# Side-chain substitutions in an antibody Fv against a clostridial nuclease domain

A surface rich in charged side chains poses a chemical problem: a binder must make up for the water it displaces from those groups while finding enough nonpolar surface to pack against. The site studied here, on a PD-(D/E)XK nuclease domain-containing protein from Clostridia, centres on a helix whose few aliphatic residues lie among carboxylates and lysines. All structures and effects on binding are computed predictions, not measurements.

Target sequence: MDIRKRDKAFIVELKKDEKVDIALAQIKEKEYVQKFKSENNEVLAVAICYDSKTKKYSCKIERIQ

Starting Fv: VH: QVQLQESGAGLVKPSETLSLTCGVAGGSISSYSWSWIRQPPGKGLEWIGEINPEGLTFYNPSLKSRVTISVDTSKSQFSLKLSSVTAADTAVYYCARRDTSGKYRFILPYWGQGTLVTVSS VL: DIQMTQSPSILSASVGDRVTITCRASQSTYGAVAWYQQKPGKAPTLVIYDADKLASGVPSRFSGTESGTEFTLTISSLQPDDFATYYCQQRGNGRFTFGQGTKLEIK

The two are predicted to dock like this:
Amino acid sequence: MDIRKRDKAFIVELKKDEKVDIALAQIKEKEYVQKFKSENNEVLAVAICYDSKTKKYSCKIERIQ
Amino acid sequence: QVQLQESGAGLVKPSETLSLTCGVAGGSISSYSWSWIRQPPGKGLEWIGEINPEGLTFYNPSLKSRVTISVDTSKSQFSLKLSSVTAADTAVYYCARRDTSGKYRFILPYWGQGTLVTVSS
Amino acid sequence: DIQMTQSPSILSASVGDRVTITCRASQSTYGAVAWYQQKPGKAPTLVIYDADKLASGVPSRFSGTESGTEFTLTISSLQPDDFATYYCQQRGNGRFTFGQGTKLEIK
């Protein structure tokens, strides 16, 4: 059965004092990622990390395959 | 803190099924992922597979056809079955816990003591 | 699947030496790499997680680095308690893969 899918979903993780790649890996391990993949044509992992020493944000986005 | 203990037959005949149980004390079995790892004598570590809180299993592709991991929540135990064993399956078998969230989700911080299983004619 | 190629297989060193063990991943691990220490007859114990973070209770002479797909474990001044076998481990792809191990022996 071909169920109507949404176009995109974004899975966002905001972390403090963590590497942005580690935050991306954490998103990909979440159990609900498979549900989003079944409901959407495209799923994007968005990691946003705050460095408390430099007071700067970093961001990385990866399409979940 | 959490304590893990492997148990089962230490000697298994070739072509039979290796069966081990890991008893879990000091924590809820249904909240974590549970892994089996093995180490042939004098050799390195090999991850066998795991079972997550939802009951989904993930196996090492090299072993997948022969491996079953399951949980018995009523007994606070999880188990390993490895079918059609050969001498190459002789190893120390460890059970281990993996957290499903937080900073430790990519590692195995808690291991059992290990139990030697010998596959011998 | 991601392979972890660890070197050297055996490292001979003396107390006080600075030693480095290397592990190379066949593809990106997102830095989800750990190092374990194992003594004979015992289960492995965690030394480093997330490539460069020191595990609780581990002496500060241990450190880890990451550069692309290359990871190192360094012991800055080797102590008698540090003679053991060391394994790297990745989980960047949802499966655990261990390196082959490095046996650190007294020279």

Numbering is sequential along each chain and follows no antibody scheme. Each variant is compared with the parent sequence, meaning the best design so far.

## Heavy-chain E to Y at position 54 and light-chain R to H at position 91

Heavy-chain E54 in CDR-H2 rests against target E31 despite their like charges, and light-chain R91 in CDR-L3 forms a salt bridge with target E29. Tyrosine and histidine at these positions give a far worse predicted binder.

No reliable pose emerges, and the pair is dropped. Mostly uncharged histidine probably cannot sustain the salt bridge, but neither substitution is isolated.

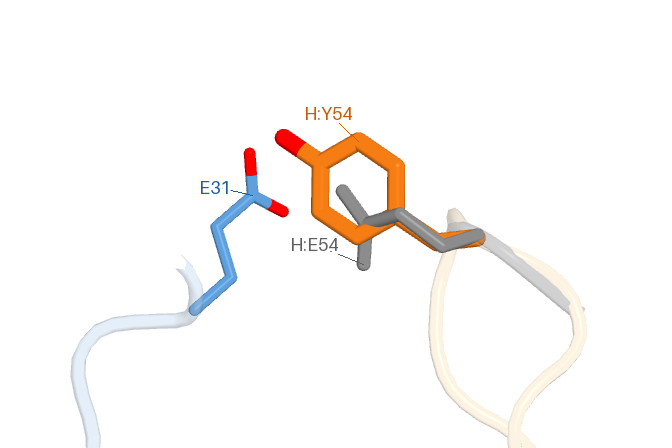
Heavy-chain E to Y at position 54, overlaid on the parent pose near target E31, with the old side chain gray, the new one orange and the target blue. Here and below, any dashes link polar atoms that lie close in one sampled model; some don't hold up in repeat predictions, and the text doesn't count them.

## Light-chain G to K at position 94

Light-chain G94 in CDR-L3 only grazes target E29. Lysine here seems to help predicted binding and enters the parent sequence.

It lies against E29, hydrogen-bonds to that residue's backbone and forms a salt bridge with target E31, while heavy-chain R98 loses its bridge to E29. A long, positive side chain plausibly suits this acidic patch.

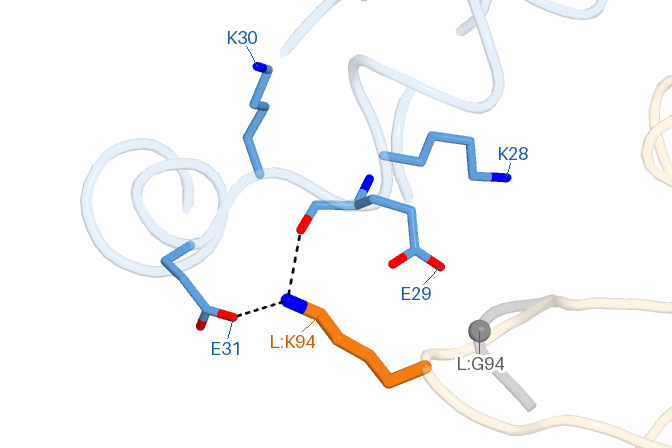
Light-chain G to K at position 94, with target K28, E29, K30 and E31.

## Heavy-chain R to K at position 105

Heavy-chain R105 in CDR-H3 now pairs with target E18 and both contacts and hydrogen-bonds to target Q26. Consider lysine in its place, which tends to leave predicted binding alone.

Lysine keeps the Q26 packing but neither polar interaction, and heavy-chain F106 gains contact with target I22. Those polar interactions therefore appear dispensable, though the parent sequence keeps arginine.

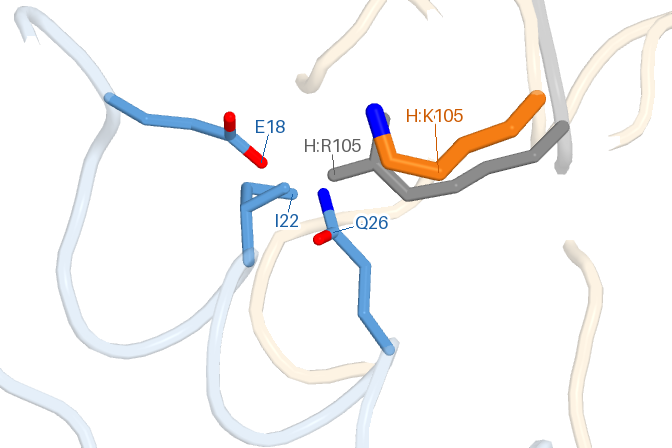
Heavy-chain R to K at position 105, with target E18, I22 and Q26.

## Light-chain K to T at position 53 and K to L at position 94

Light-chain K53 in CDR-L2 brushes target K19, whereas light-chain K94 engages target E29 and E31. With threonine and leucine, respectively, the predicted binding outlook is strongly negative.

The complex has no dependable arrangement, and the variant is set aside. Two positive charges go at once, so this comparison cannot apportion the loss.

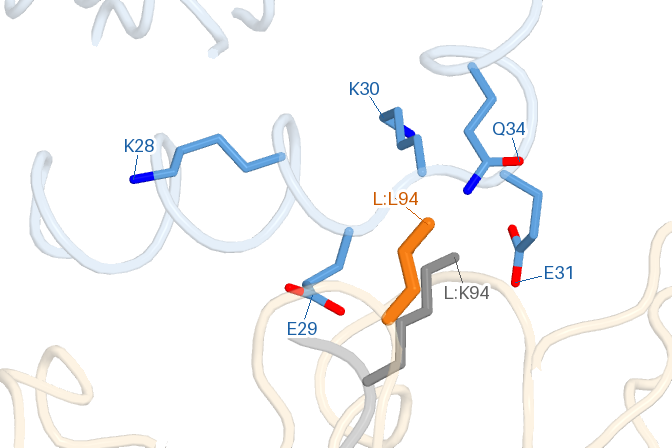
Light-chain K to L at position 94, with target K28 through E31 and Q34.

## Light-chain K to L at position 94

Here leucine replaces light-chain K94, the partner of target E29 and E31, with no other substitution. The change is predicted to reduce affinity sharply and is not kept.

Again the pose is uncertain, so leucine alone suffices to account for the preceding result. It probably puts nonpolar bulk beside two carboxylates without offering a charge or hydrogen bond.

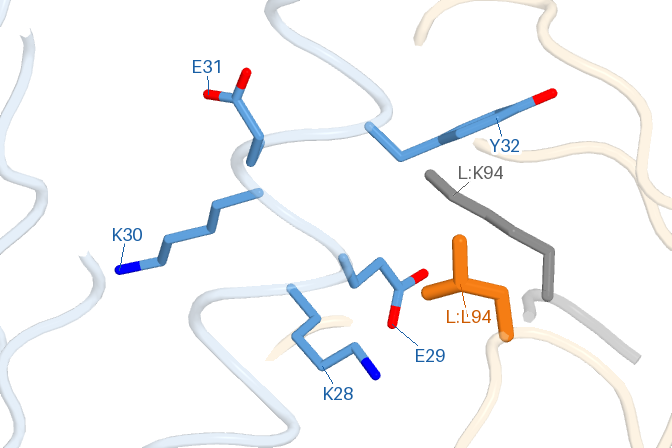
Light-chain K to L at position 94, with target K28 through Y32.

## Heavy-chain F to I at position 106 and light-chain R to D at position 91

Heavy-chain F106 in CDR-H3 lies across target A25, Q26 and E29, and light-chain R91 pairs with E29. Isoleucine and aspartate in their places make a much poorer predicted binder.

The variant cannot be placed with confidence and is discarded. Loss of the broad ring and repulsion between aspartate and E29 could each contribute.

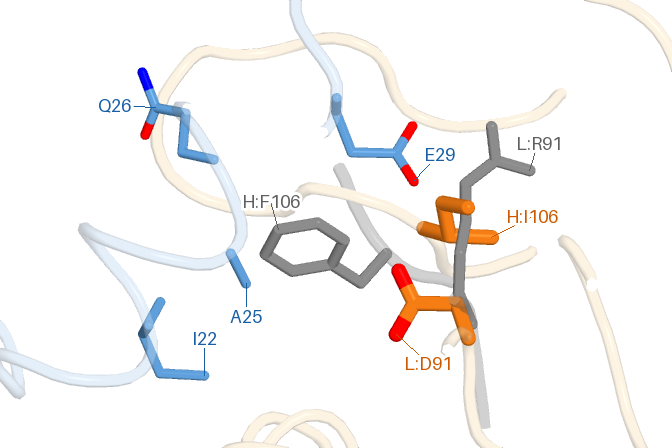
Heavy-chain F to I at position 106 and light-chain R to D at position 91, overlaid on the parent pose with target I22, A25, Q26 and E29.

## Light-chain A to P at position 32

Light-chain A32 in CDR-L1 makes only glancing contact with target I22. Proline seems to hurt predicted binding severely, so alanine stays.

There is no trustworthy pose to inspect. Proline restricts the backbone and removes an amide hydrogen, which may distort the loop carrying light-chain Y30.

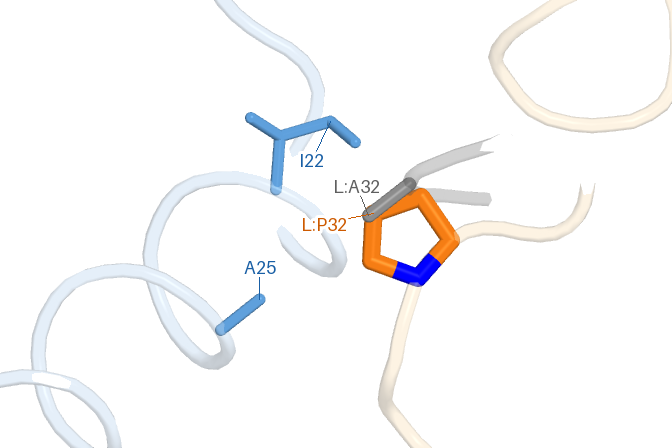
Light-chain A to P at position 32, with target I22 and A25.

## Heavy-chain P to D at position 109

Heavy-chain P109 in CDR-H3 has no persistent contact with the target. Aspartate here tends to improve predicted binding and is carried forward.

It makes no lasting target contact either. Elsewhere, heavy-chain R98 regains its bridge to target E29 and heavy-chain F106 reaches target I22, while light-chain K94 loses its hydrogen bond and salt bridge. Direct contacts do not explain the gain, which may reflect a shift in the loop.

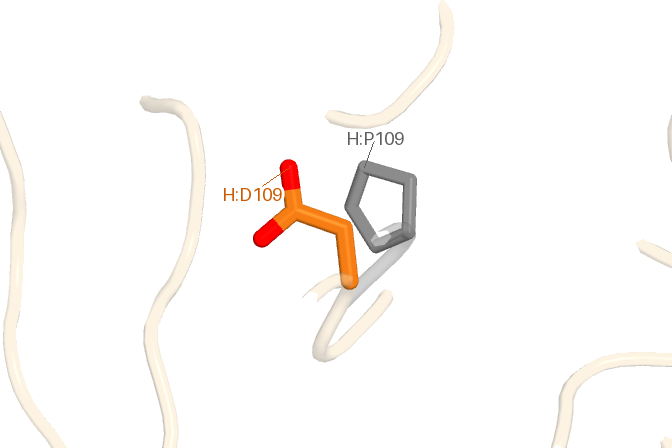
Heavy-chain P to D at position 109, with no target residue near enough to draw.

## Heavy-chain R to L at position 105 and light-chain R to G at position 91

Heavy-chain R105 rests on target Q26, and light-chain R91 bridges to target E29. With leucine and glycine, the predicted binding outlook is negative, and neither is adopted.

Leucine preserves the Q26 contact, but glycine scarcely reaches E29. The missing salt bridge is a plausible cause, although the two effects are not separated.

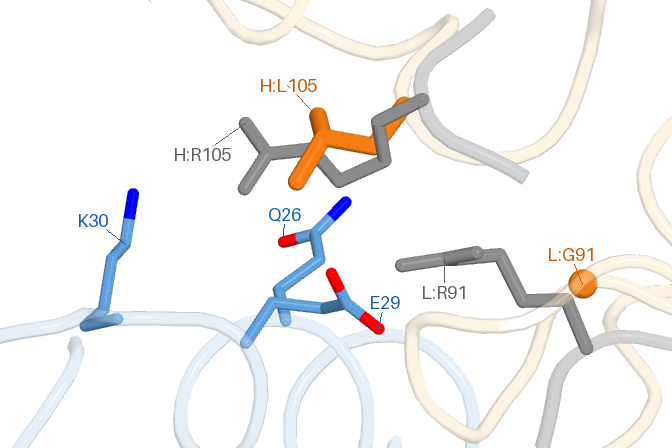
Heavy-chain R to L at position 105 and light-chain R to G at position 91, with target Q26, E29 and K30.

## Heavy-chain L to Y at position 56

Heavy-chain L56 in CDR-H2 just reaches target E31. The tyrosine variant is predicted to be roughly affinity-neutral, leaving the parent sequence as it is.

The ring also only skims E31, so its extra size apparently adds little.

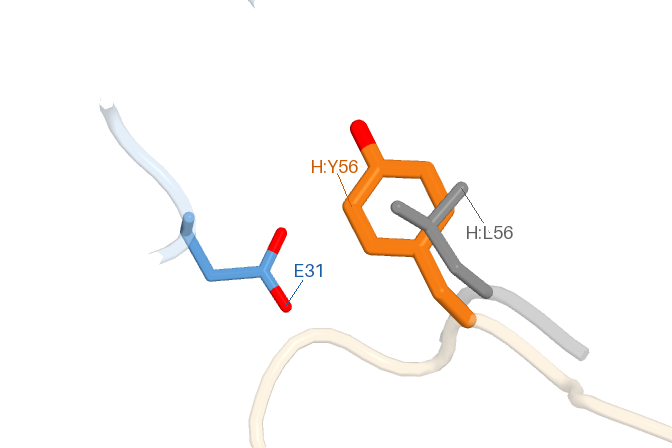
Heavy-chain L to Y at position 56, with target E31.

## Light-chain A to V at position 32

Valine replaces light-chain A32, which lightly touches target I22. The result is essentially no change in predicted binding, and alanine is retained.

Valine brushes target I22 and A25, while heavy-chain F106 loses its I22 contact. This tolerance suggests that the difficulty with proline is backbone geometry more than size.

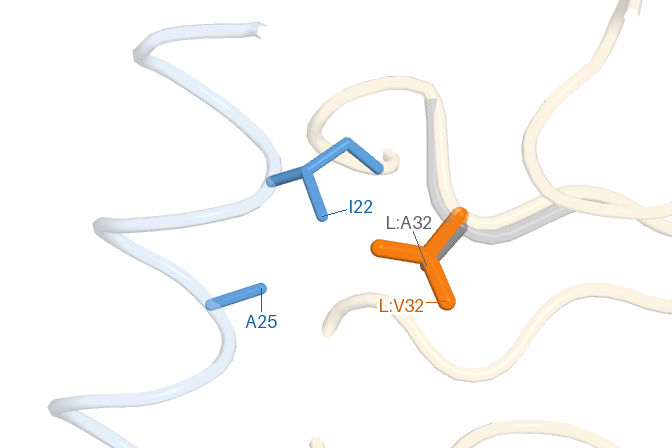
Light-chain A to V at position 32, with target I22 and A25.

## Light-chain Y to K at position 30 and D to Y at position 50

Light-chain Y30 in CDR-L1 covers target D21, L24, A25 and E62 and hydrogen-bonds to K28 and E62. Light-chain D50 in CDR-L2 makes a backbone hydrogen bond with target K19 and sits against I22. Lysine and tyrosine, respectively, seem to hurt predicted binding greatly and are rejected.

No convincing pose remains. Removing the well-packed ring, crowding I22 with a new one, or both could be responsible.

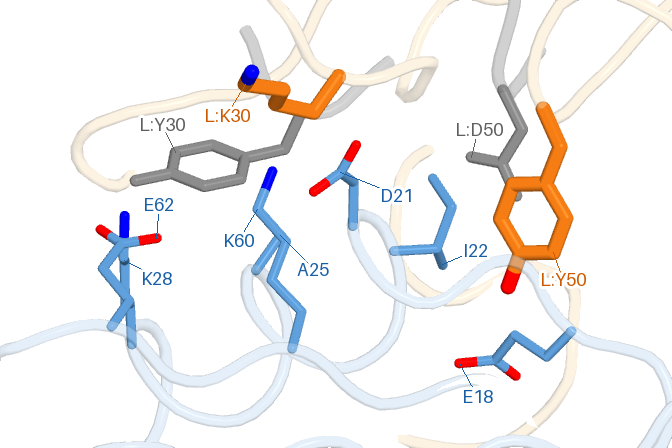
Light-chain Y to K at position 30 and D to Y at position 50, with target residues including D21, I22, A25, K28 and E62.

## Light-chain D to N at position 50

Light-chain D50 contacts target K19 and I22. Consider asparagine, which tends to leave predicted binding where it is and is not carried forward.

Both the backbone hydrogen bond and the packing survive, suggesting that shape matters more here than charge.

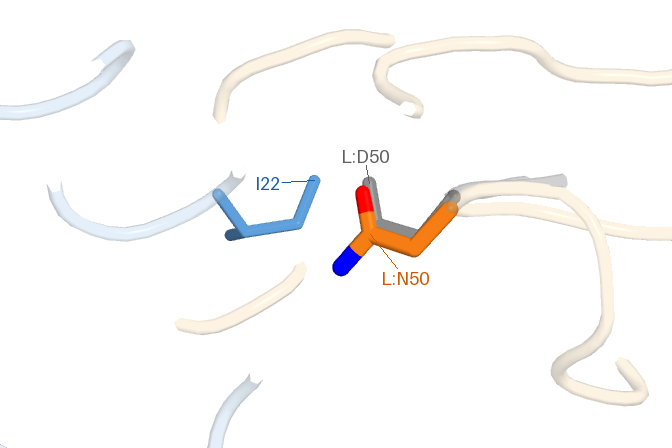
Light-chain D to N at position 50, with target I22.

## Heavy-chain N to G at position 52

Heavy-chain N52 in CDR-H2 makes marginal contact with target E31. For glycine, the predicted binding outlook is neutral, and asparagine stays.

Glycine has no consistent target contact, so the original one probably contributes little in this parent sequence.

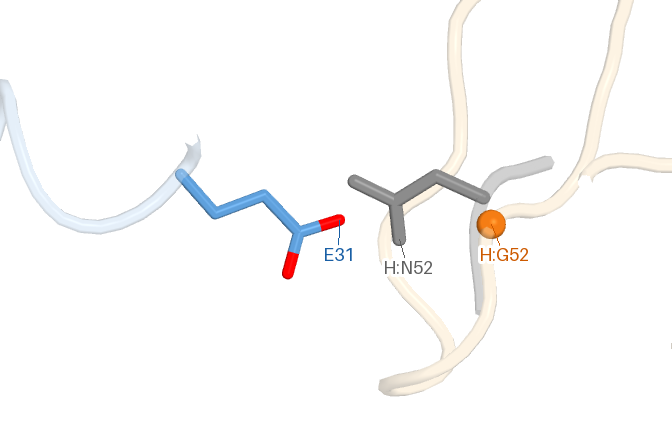
Heavy-chain N to G at position 52, with target E31.

## Light-chain D to T at position 52

Light-chain D52 in CDR-L2 forms a salt bridge with target K19. Threonine is computed to be about affinity-neutral and is not adopted.

The bridge disappears, as does the hydrogen bond between light-chain D50 and K19. These interactions may be worth little more than the contacts with water they replace.

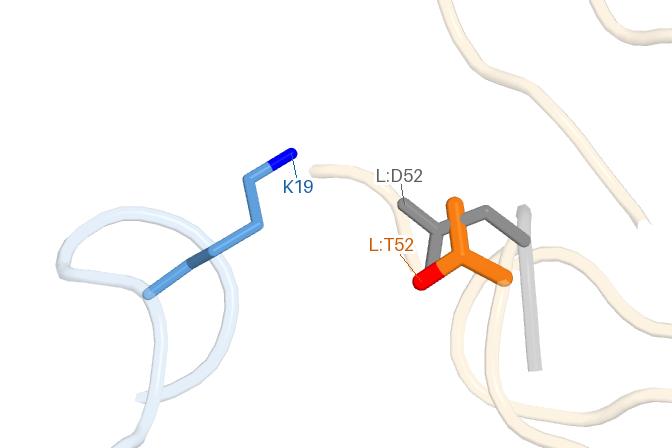
Light-chain D to T at position 52, with target K19.

## Heavy-chain L to Y at position 56 and R to Y at position 105

Heavy-chain L56 grazes target E31, and heavy-chain R105 lies against target Q26. Tyrosine at both positions gives a better predicted binder, and both are kept.

Y56 now packs against E31, while Y105 spans Q26 and target E29, probably by offering a flat face to their methylene groups. Since Y56 alone is neutral, the gain appears to need Y105, either by itself or in cooperation with Y56.

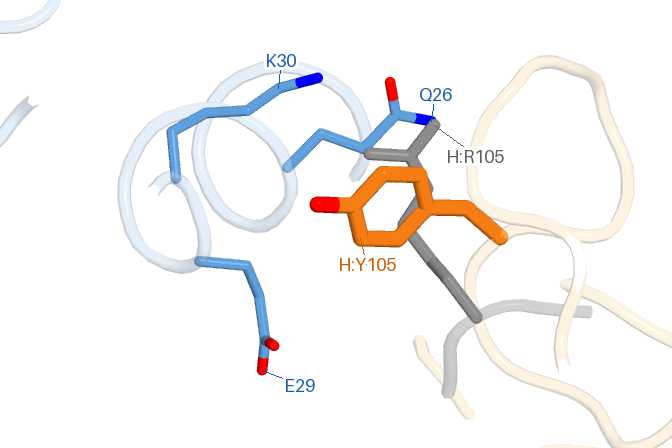
Heavy-chain R to Y at position 105, with target Q26, E29 and K30.

## The resulting design and the target's preferences

The best design combines light-chain K94 with heavy-chain Y56, Y105 and D109. Its predicted binding is far better than that of the starting Fv, although confidence in its interface is moderate.

Final Fv: VH: QVQLQESGAGLVKPSETLSLTCGVAGGSISSYSWSWIRQPPGKGLEWIGEINPEGYTFYNPSLKSRVTISVDTSKSQFSLKLSSVTAADTAVYYCARRDTSGKYYFILDYWGQGTLVTVSS VL: DIQMTQSPSILSASVGDRVTITCRASQSTYGAVAWYQQKPGKAPTLVIYDADKLASGVPSRFSGTESGTEFTLTISSLQPDDFATYYCQQRGNKRFTFGQGTKLEIK

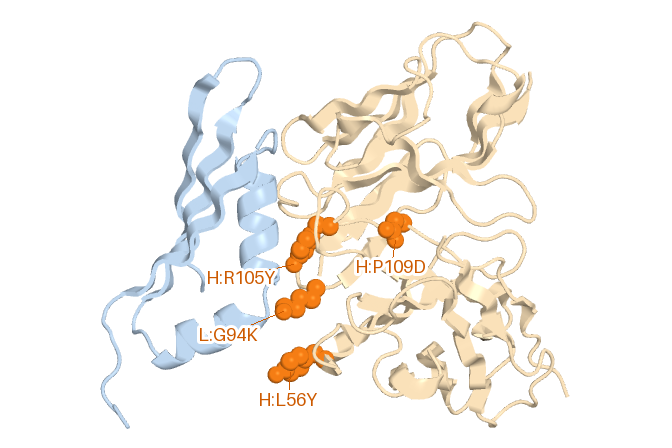
The final complex, with the target pale blue, the binder pale orange and side chains that differ from the start as orange spheres.

The predictions favor aromatic side chains along the target helix and positive charge beside its E29 and E31. Light-chain Y30 and heavy-chain F106 and Y105 supply the broad packing, with heavy-chain Y56 against E31, while light-chain R91 and K94 meet E29. The preference for lysine at light-chain position 94 rests on single substitutions, whereas the case for Y30, F106 and R91 rests on contacts and paired changes. Away from the contact surface, aspartate is favored over proline at heavy-chain position 109.

Light-chain positions 50 and 52 can each lose their negative charge at little predicted cost, and heavy-chain position 52 tolerates glycine. The predictions argue against leucine at light-chain position 94 and proline at light-chain position 32. Less directly, they also argue against removing the charge of light-chain R91 or the rings of light-chain Y30 and heavy-chain F106.